# Changing a nanobody against an acylphosphatase

The target is an acylphosphatase from Actinomycetes, or possibly one domain of it.

Target sequence: MIDVIRRRALVSGVVQGVGFRFSTEGEADRIGVAGFVRNLPDGRVEVEVEGEPHDIEKLLTWLRDGGPSSARVDSVEIDEQDPTGASDFETR

Starting nanobody: QVQLQESGGGLVQAGGSLRLSCAASAALSDINVIGWYRQAPGKERAAAAAAWLDGSTMAADSVKGRFTISRDNAKNTVYLQMNSLKPEDTAVYYCAAENGSEPGKDYWGQGTQVTVSS

Computed backbone of the complex, before any changes:
Amino acid sequence: MIDVIRRRALVSGVVQGVGFRFSTEGEADRIGVAGFVRNLPDGRVEVEVEGEPHDIEKLLTWLRDGGPSSARVDSVEIDEQDPTGASDFETR
Amino acid sequence: QVQLQESGGGLVQAGGSLRLSCAASAALSDINVIGWYRQAPGKERAAAAAAWLDGSTMAADSVKGRFTISRDNAKNTVYLQMNSLKPEDTAVYYCAAENGSEPGKDYWGQGTQVTVSS
Repeated sequence: MIDVIRRRALVSGVVQGVGFRFSTEGEADRIGVAGFVRNLPDGRVEVEVEGEPHDIEKLLTWLRDGGPSSARVDSVEIDEQDPTGASDFETR
Repeated sequence: QVQLQESGGGLVQAGGSLRLSCAASAALSDINVIGWYRQAPGKERAAAAAAWLDGSTMAADSVKGRFTISRDNAKNTVYLQMNSLKPEDTAVYYCAAENGSEPGKDYWGQGTQVTVSS
């Protein structure tokens, strides 16, 4: 059985306008996970990540630990998602 | 408000170099982060390199060591020096910027084609 999972993270804080999307794509590429990152109209950043559970946890831990040094992460809300078969990580 | 204009794309042989330029219509000191995305044929647009106002930079692992980003605040221009080019670097390269005073508002250029032949 292949353990591919998908998670959605909603990141709150000073997280827009600080290169959060650039940094998240770099980290996702380094870890090797698929999904996307985008800015939400309410000021949060949405990250969906798909891949092996250990790799997903690496990315989620990076977000919880504050992401890029240019940002201030106040909270990360995480939800489960159904895998989509994504093969790339994109900025939306 | 902010206009970004890319230049410097073209056709180059594998192993060659190109320098892309992105001229901004606003002072770079007002732009927290500016960088380059690229979109290869049949692929999603992905970040290649970025430069923050404090001088820090990011480069994707696939281009690390080969691409160097720099900001020239006096010329309101960001450069992407691309060395040791490979056919897989073929893409449309987009300059993009995030303005910290208007969160959620992005600025994008029109894109410049880079084609690397073997």

The site on the target takes in a loop from Q16 to G19, a helix bearing R21, F22 and E25, and nearby strand residues such as E90 and T91. Numbering runs sequentially along each chain and follows no antibody scheme. Every structure and every effect on binding described here is computed, with nothing measured. The starting nanobody is the first lead.

## E to Y at position 98

Q: Binder E98, in CDR3, hydrogen-bonds to the backbone of target G17, V18 and G19 and forms a salt bridge with R21. Good or bad for predicted binding: tyrosine in its place?

A: Very bad. The variant has no reliable modelled pose. A bulky ring probably fits poorly where glutamate meets the loop.

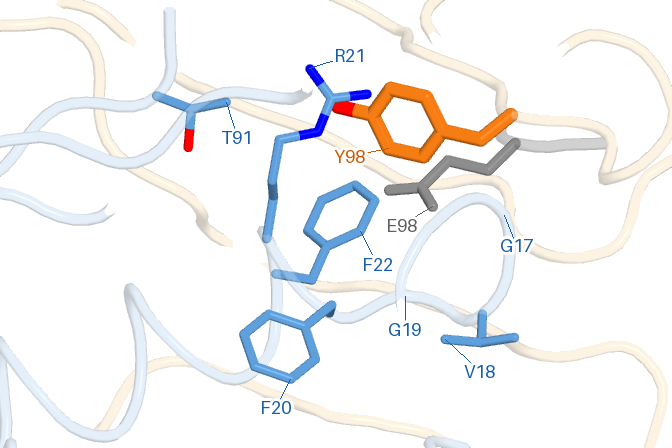
E to Y at position 98, with the old side chain gray, the new one orange, and target residues, including G17 to F22, blue. Throughout, dashed lines are the polar contacts of just the one model drawn; only those that persist from model to model count as bonds in the text.

## M to F at position 58

Q: Binder M58, in CDR2, only grazes target F22. Does phenylalanine confer improved recognition of the target?

A: No; predicted recognition is about the same, and methionine stays. The ring rests against target F22 and G26, which suggests room for a larger hydrophobic group but little reward for it.

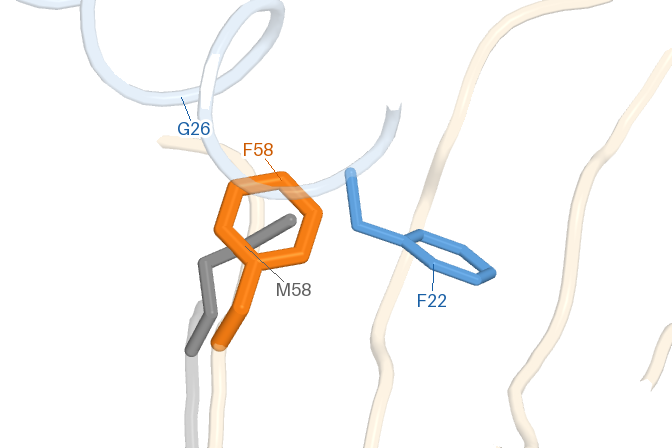
M to F at position 58, with target F22 and G26.

## G to A at position 100

Q: Binder G100, in CDR3, lightly brushes target G17. What is the expected binding outcome of a change to alanine?

A: Probably unchanged binding, so the change is not kept. The backbone of A100 hydrogen-bonds to that of target G17, with no evident benefit.

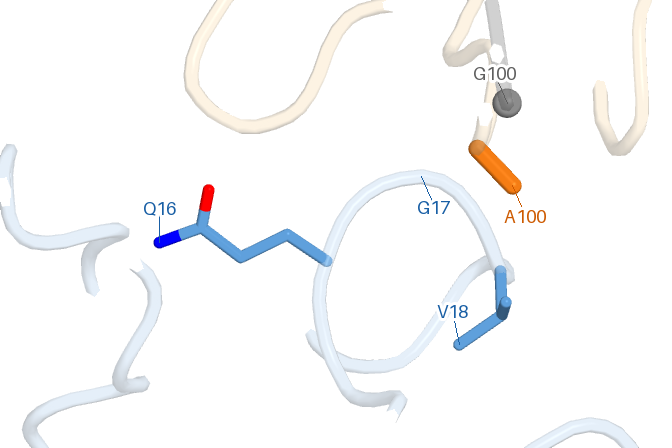
G to A at position 100, with target Q16, G17 and V18.

## V to F at position 33

Q: Binder V33, in CDR1, lies against target G19 and F22. Will the target be bound less tightly after a change to phenylalanine?

A: No, more tightly by prediction, and this variant becomes the current lead. F33 touches the same residues, but its broad ring may better cover the surface that a glycine leaves open beside target F22. Elsewhere, binder M58 now meets target S23, while binder W52 trades packing against target F22 for S70. Binder D61 loses both a backbone hydrogen bond and a like-charge approach to target D29.

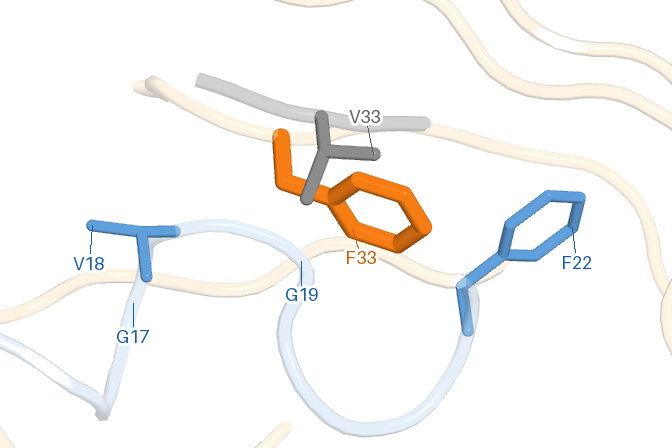
V to F at position 33, with target G17, V18, G19 and F22.

## D to S at position 106

Q: Binder D106, in CDR3, makes a salt bridge with target R21. Good or bad for predicted binding: serine here?

A: Neither good nor bad, and aspartate stays. S106 hydrogen-bonds to target R21, so a neutral polar partner appears to serve that arginine about as well as a charged one.

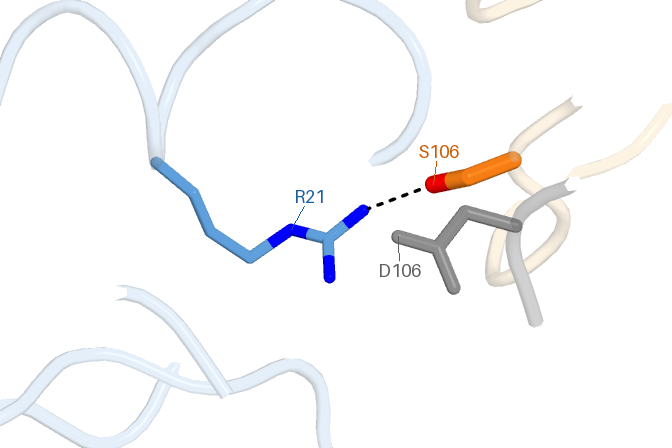
D to S at position 106, with target R21.

## D to P at position 106

Q: The current lead still pairs D106 with target R21. Does proline confer improved recognition?

A: No, predicted recognition worsens sharply. P106 sits against the arginine but offers it no side-chain hydrogen bond, and binder G104 loses its backbone bond to target Q16. The missing polar partner is a likely cause, and proline's rigid backbone may add to the cost.

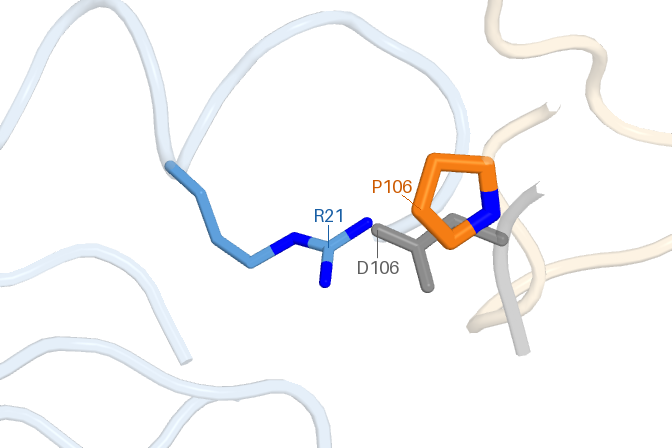
D to P at position 106, with target R21.

## F to H at position 33

Q: Binder F33 covers target G19 and F22. What is the expected binding outcome of a change to histidine?

A: Probably much diminished binding. H33 touches target V18 and G19 but leaves F22. Binder E98 gains contacts with target G17 and R21, while binder A47 and M58 stop packing against target E25 and S23, respectively. A smaller, more polar ring seems a poor match for this nonpolar patch.

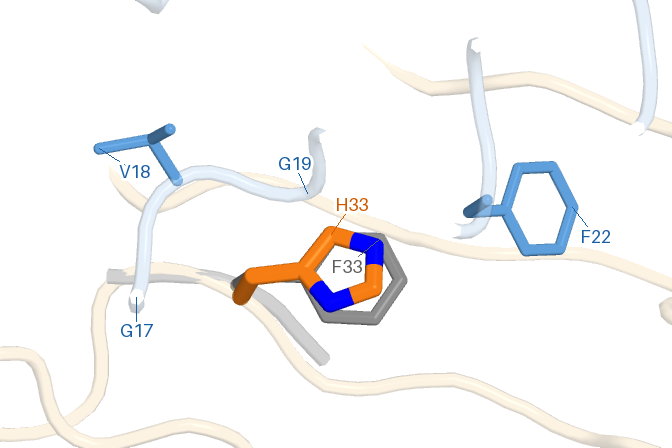
F to H at position 33, with target G17, V18, G19 and F22.

## W to F at position 52

Q: Binder W52, in CDR2, hydrogen-bonds to the backbone of target V18 and leans on G19 and S70. Will the target be bound less tightly with phenylalanine here?

A: Yes, less tightly in the prediction. F52 contacts target V18, G19 and S70, and binder E98 gains a bond to the backbone of target G17. Phenylalanine lacks tryptophan's ring NH, so it may keep the constraints of a rigid, flat ring without the compensating hydrogen bond.

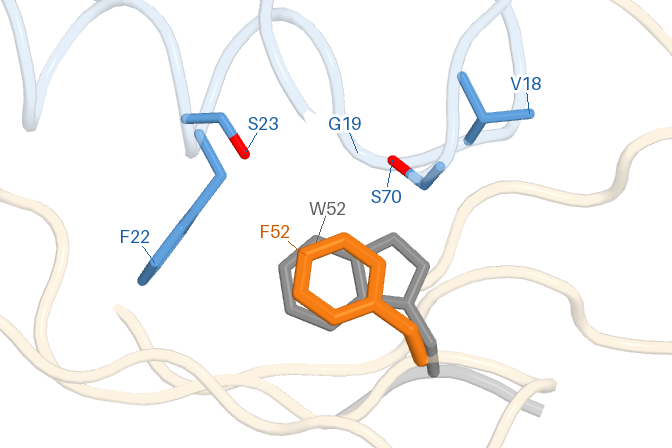
W to F at position 52, with target V18, G19, F22, S23 and S70.

## F to L at position 33

Q: Binder F33 still rests on target G19 and F22. Good or bad for predicted binding: leucine instead?

A: Very bad. L33 finds no lasting contact with the target. The binder also loses packing against target E25, S70 and S23, although its E98 gains hydrogen bonds to target G17 and N39. Hydrophobicity alone appears insufficient here, and the reach and flat face of phenylalanine probably matter.

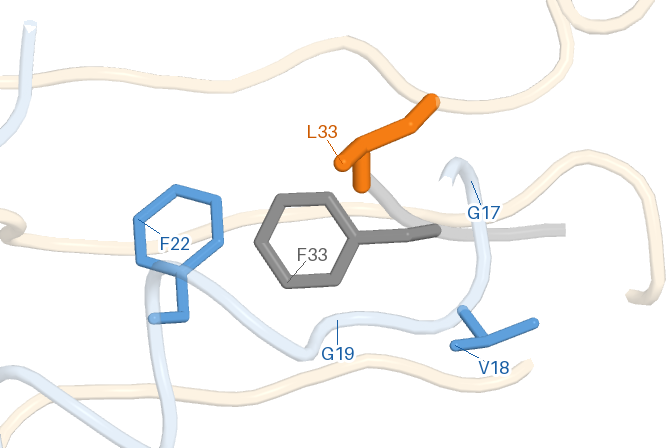
F to L at position 33, with target G17, V18, G19 and F22.

## P to A at position 103

Q: Binder P103, in CDR3, makes only glancing contact with target Q16. Does alanine confer improved recognition?

A: No; computed recognition is essentially unaffected, and proline stays. A103 skims target Q16 just as lightly, suggesting that the current lead does not depend on the proline ring.

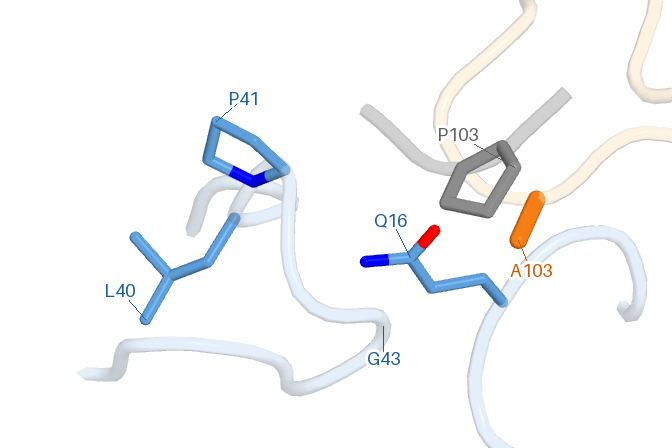
P to A at position 103, with target Q16, L40, P41 and G43.

## E to A at position 98

Q: Binder E98 now touches target G17, hydrogen-bonds to the backbone of G19 and pairs with the charge of R21. What is the expected binding outcome of trimming it to alanine?

A: Probably a large loss of binding. A98 keeps only the contact with target G17. A methyl group is presumably too short and too nonpolar to satisfy the backbone and arginine facing it.

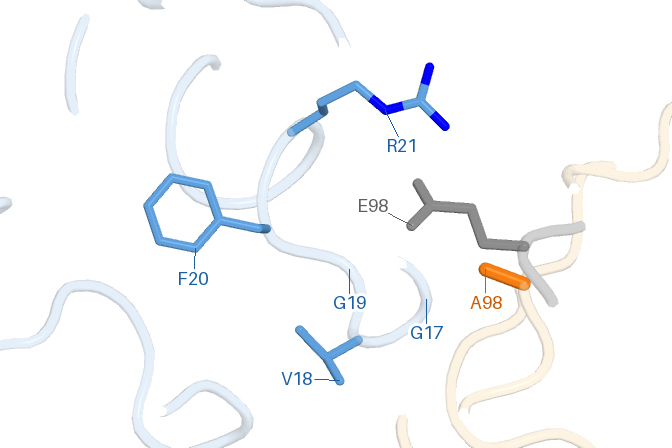
E to A at position 98, with target G17 to R21.

## D to L at position 106

Q: Binder D106 has its salt bridge to target R21. Will the target be bound less tightly after a change to leucine?

A: Yes, far less tightly, as modelled. L106 hardly reaches the arginine, and the backbone bond from binder G104 to target Q16 disappears. Taken with serine and proline, this suggests that the position needs a side chain able to accept a hydrogen bond.

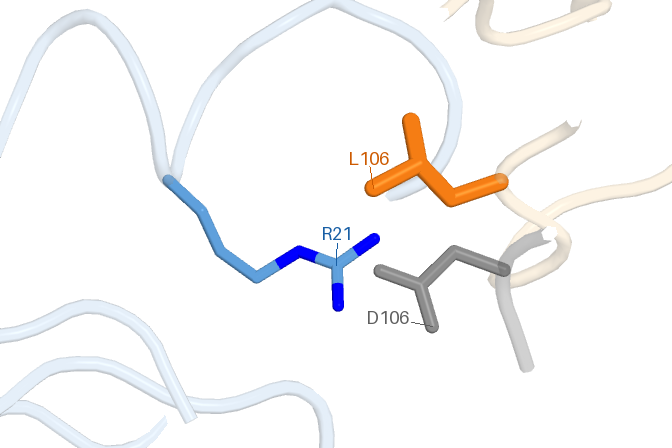
D to L at position 106, with target R21.

## E to Y at position 98, alongside binder F33

Q: With F33 in the current lead, binder E98 engages target G17, the G19 backbone and R21. Good or bad for predicted binding: tyrosine in this setting?

A: Very bad, as before. Again the binder cannot be placed on the target with any certainty, so there are no new contacts to interpret. The likely mismatch in size seems to persist with either valine or phenylalanine at position 33.

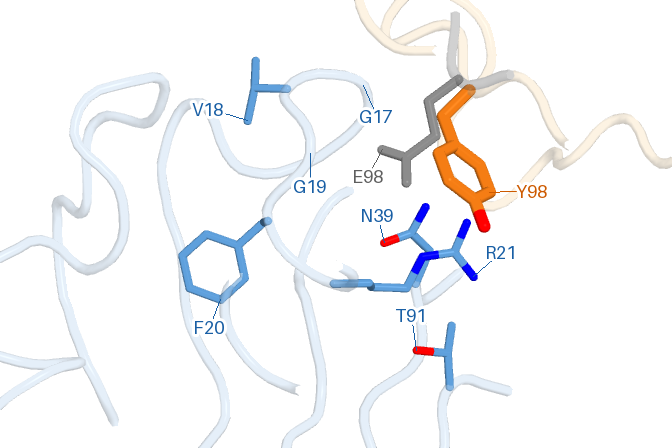
E to Y at position 98, with target G17 to R21, N39 and T91.

## G to A at position 104

Q: Binder G104, in CDR3, hydrogen-bonds through its backbone to target Q16. Does alanine confer improved recognition?

A: Yes, predicted recognition improves, and A104 joins F33 in the current lead. The alanine nestles against target Q16, with packing taking the place of the hydrogen bond in this model. Its methyl group may fill a small gap, and replacing glycine may also make the loop less floppy.

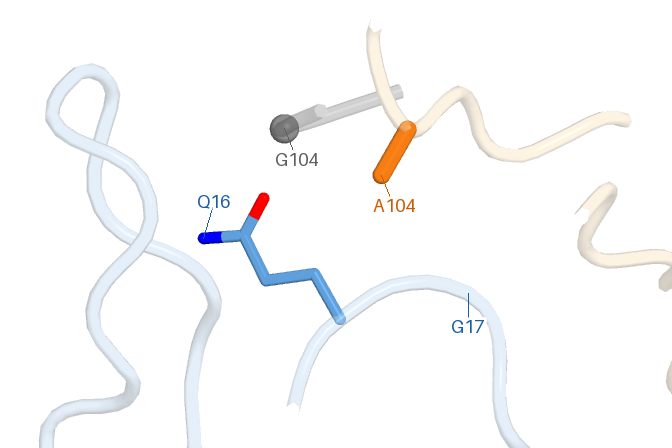
G to A at position 104, with the old binder laid onto the new pose beside target Q16 and G17.

## W to L at position 52

Q: Binder W52 now lies on target G19 and hydrogen-bonds to target S70 and the V18 backbone. What is the expected binding outcome of a change to leucine?

A: Probably improved binding, and L52 is carried forward with F33 and A104. Leucine gives up those hydrogen bonds and simply presses against target V18. Its neighbours shift too: binder N32 and F33 pack against target G17, and binder M58 reaches target G19. Binder N32 loses its bond to the target G17 backbone, and packing against target E25 and S23 goes as well. Since phenylalanine does not help here, the gain may come from a compact, nonaromatic side chain letting the surrounding residues settle onto the loop.

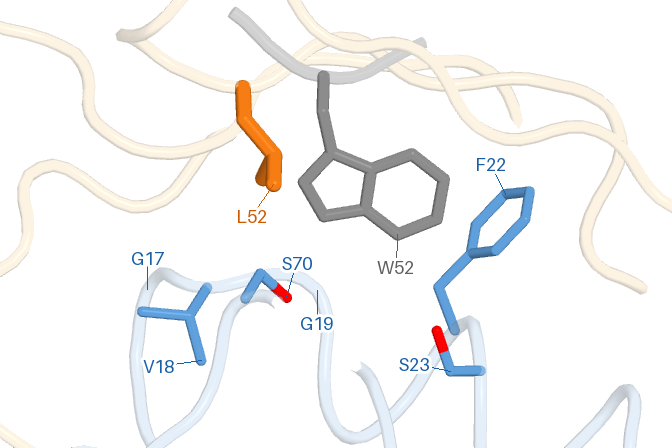
W to L at position 52, with target G17 to G19, F22, S23 and S70.

## F to L at position 33, alongside binder L52 and A104

Q: Binder F33 now spans target G17, G19 and F22. Will the target be bound less tightly with leucine in this setting?

A: Yes, weaker binding is predicted, though the drop is less severe than before. L33 holds only target G19, and binder Y37 parts from target F22. Leucine again seems unable to cover as much of the patch as the ring does.

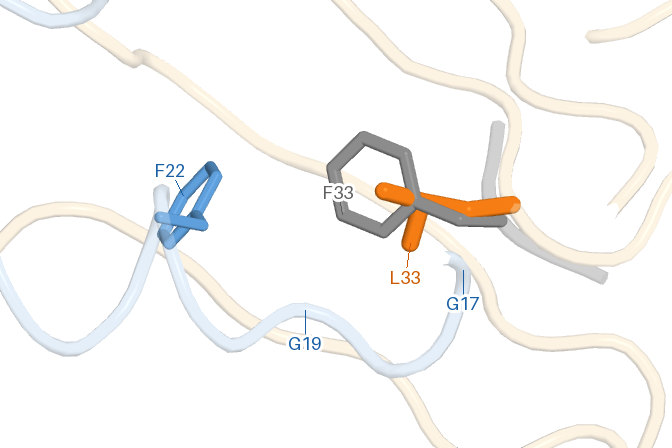
F to L at position 33, with target G17, G19 and F22.

## M to D at position 58

Q: Binder M58 now lies across target G19 and F22. Good or bad for predicted binding: aspartate here?

A: Very bad. D58 retains only target F22. Binder N32 and F33 come away from target G17, and binder R45 loses a hydrogen bond to the backbone of target T91. Phenylalanine is tolerated here in the starting design, so the likely trouble is a short, charged group against a nonpolar surface.

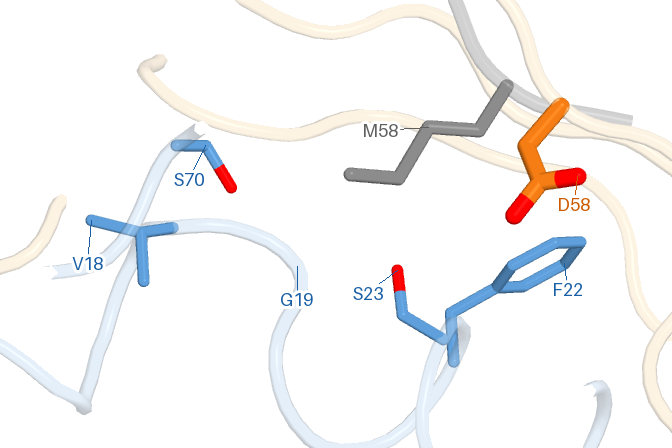
M to D at position 58, with target V18, G19, F22, S23 and S70.

## P to E at position 103

Q: In the current lead, P103 sits against target P41. Does glutamate confer improved recognition?

A: No, modelled recognition worsens greatly. E103 merely brushes target Q16. Binder A104 loses target L40, binder F33 loses target G17, and the bond from binder R45 to target T91 breaks. Alanine is tolerated in an earlier lead, so glutamate's length or charge may be at fault, although proline may also matter more now that it meets target P41.

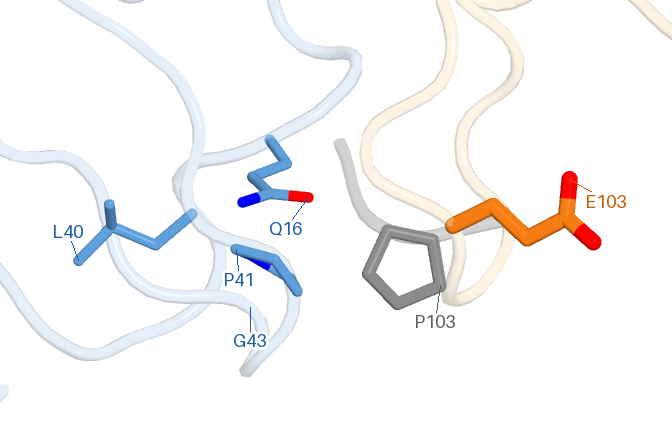
P to E at position 103, with target Q16, L40, P41 and G43.

## E to Q at position 98

Q: Binder E98 now rests on target G17, hydrogen-bonds to its backbone and to target N39, and forms a salt bridge with R21. What is the expected binding outcome of a change to glutamine?

A: Probably unchanged binding, and glutamate stays. Q98 keeps only the packing against target G17, while binder Y37 and P103 lose target F22 and P41, respectively. The contacts do not explain why so little is lost overall. Set beside alanine and tyrosine, the result suggests that size and polarity matter more here than charge.

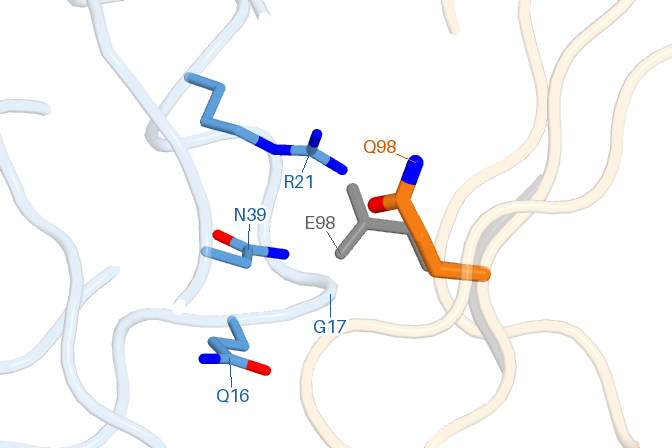
E to Q at position 98, with target Q16, G17, R21 and N39.

## V to F at 33, W to L at 52 and G to A at 104 together

The best design overall carries these three changes. Its predicted binding is far better than that of the starting nanobody, and its interface is modelled with confidence.

Final sequence: QVQLQESGGGLVQAGGSLRLSCAASAALSDINFIGWYRQAPGKERAAAAAALLDGSTMAADSVKGRFTISRDNAKNTVYLQMNSLKPEDTAVYYCAAENGSEPAKDYWGQGTQVTVSS

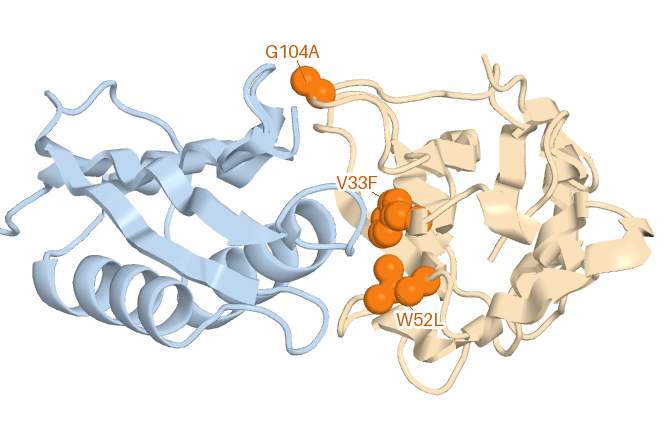
The whole final complex, with the target pale blue, the binder pale orange and the side chains that differ from the start as orange spheres.

## What this target wants from a binder

The predictions favor hydrophobic cover over the target's G17 to G19 loop and F22. At binder position 33, phenylalanine does better than valine, leucine or histidine. At 52, leucine is preferred to either aromatic residue tried, and at 58, methionine serves, as does phenylalanine in the starting design. Binder Y37, A47 and A50 also surround target F22, though no variant tests them.

Around target R21, the predictions favor polar partners, which need not each be charged: glutamate or glutamine at binder position 98, and aspartate or serine at 106. The neutral options are only tried separately. Near target Q16 and N39 to P41, they favor small nonpolar residues, with proline at binder position 103 and alanine over glycine at 104.

They argue against tyrosine or alanine at 98, proline or leucine at 106, and the acidic residues tried at 58 and 103, where the binder faces nonpolar parts of the target.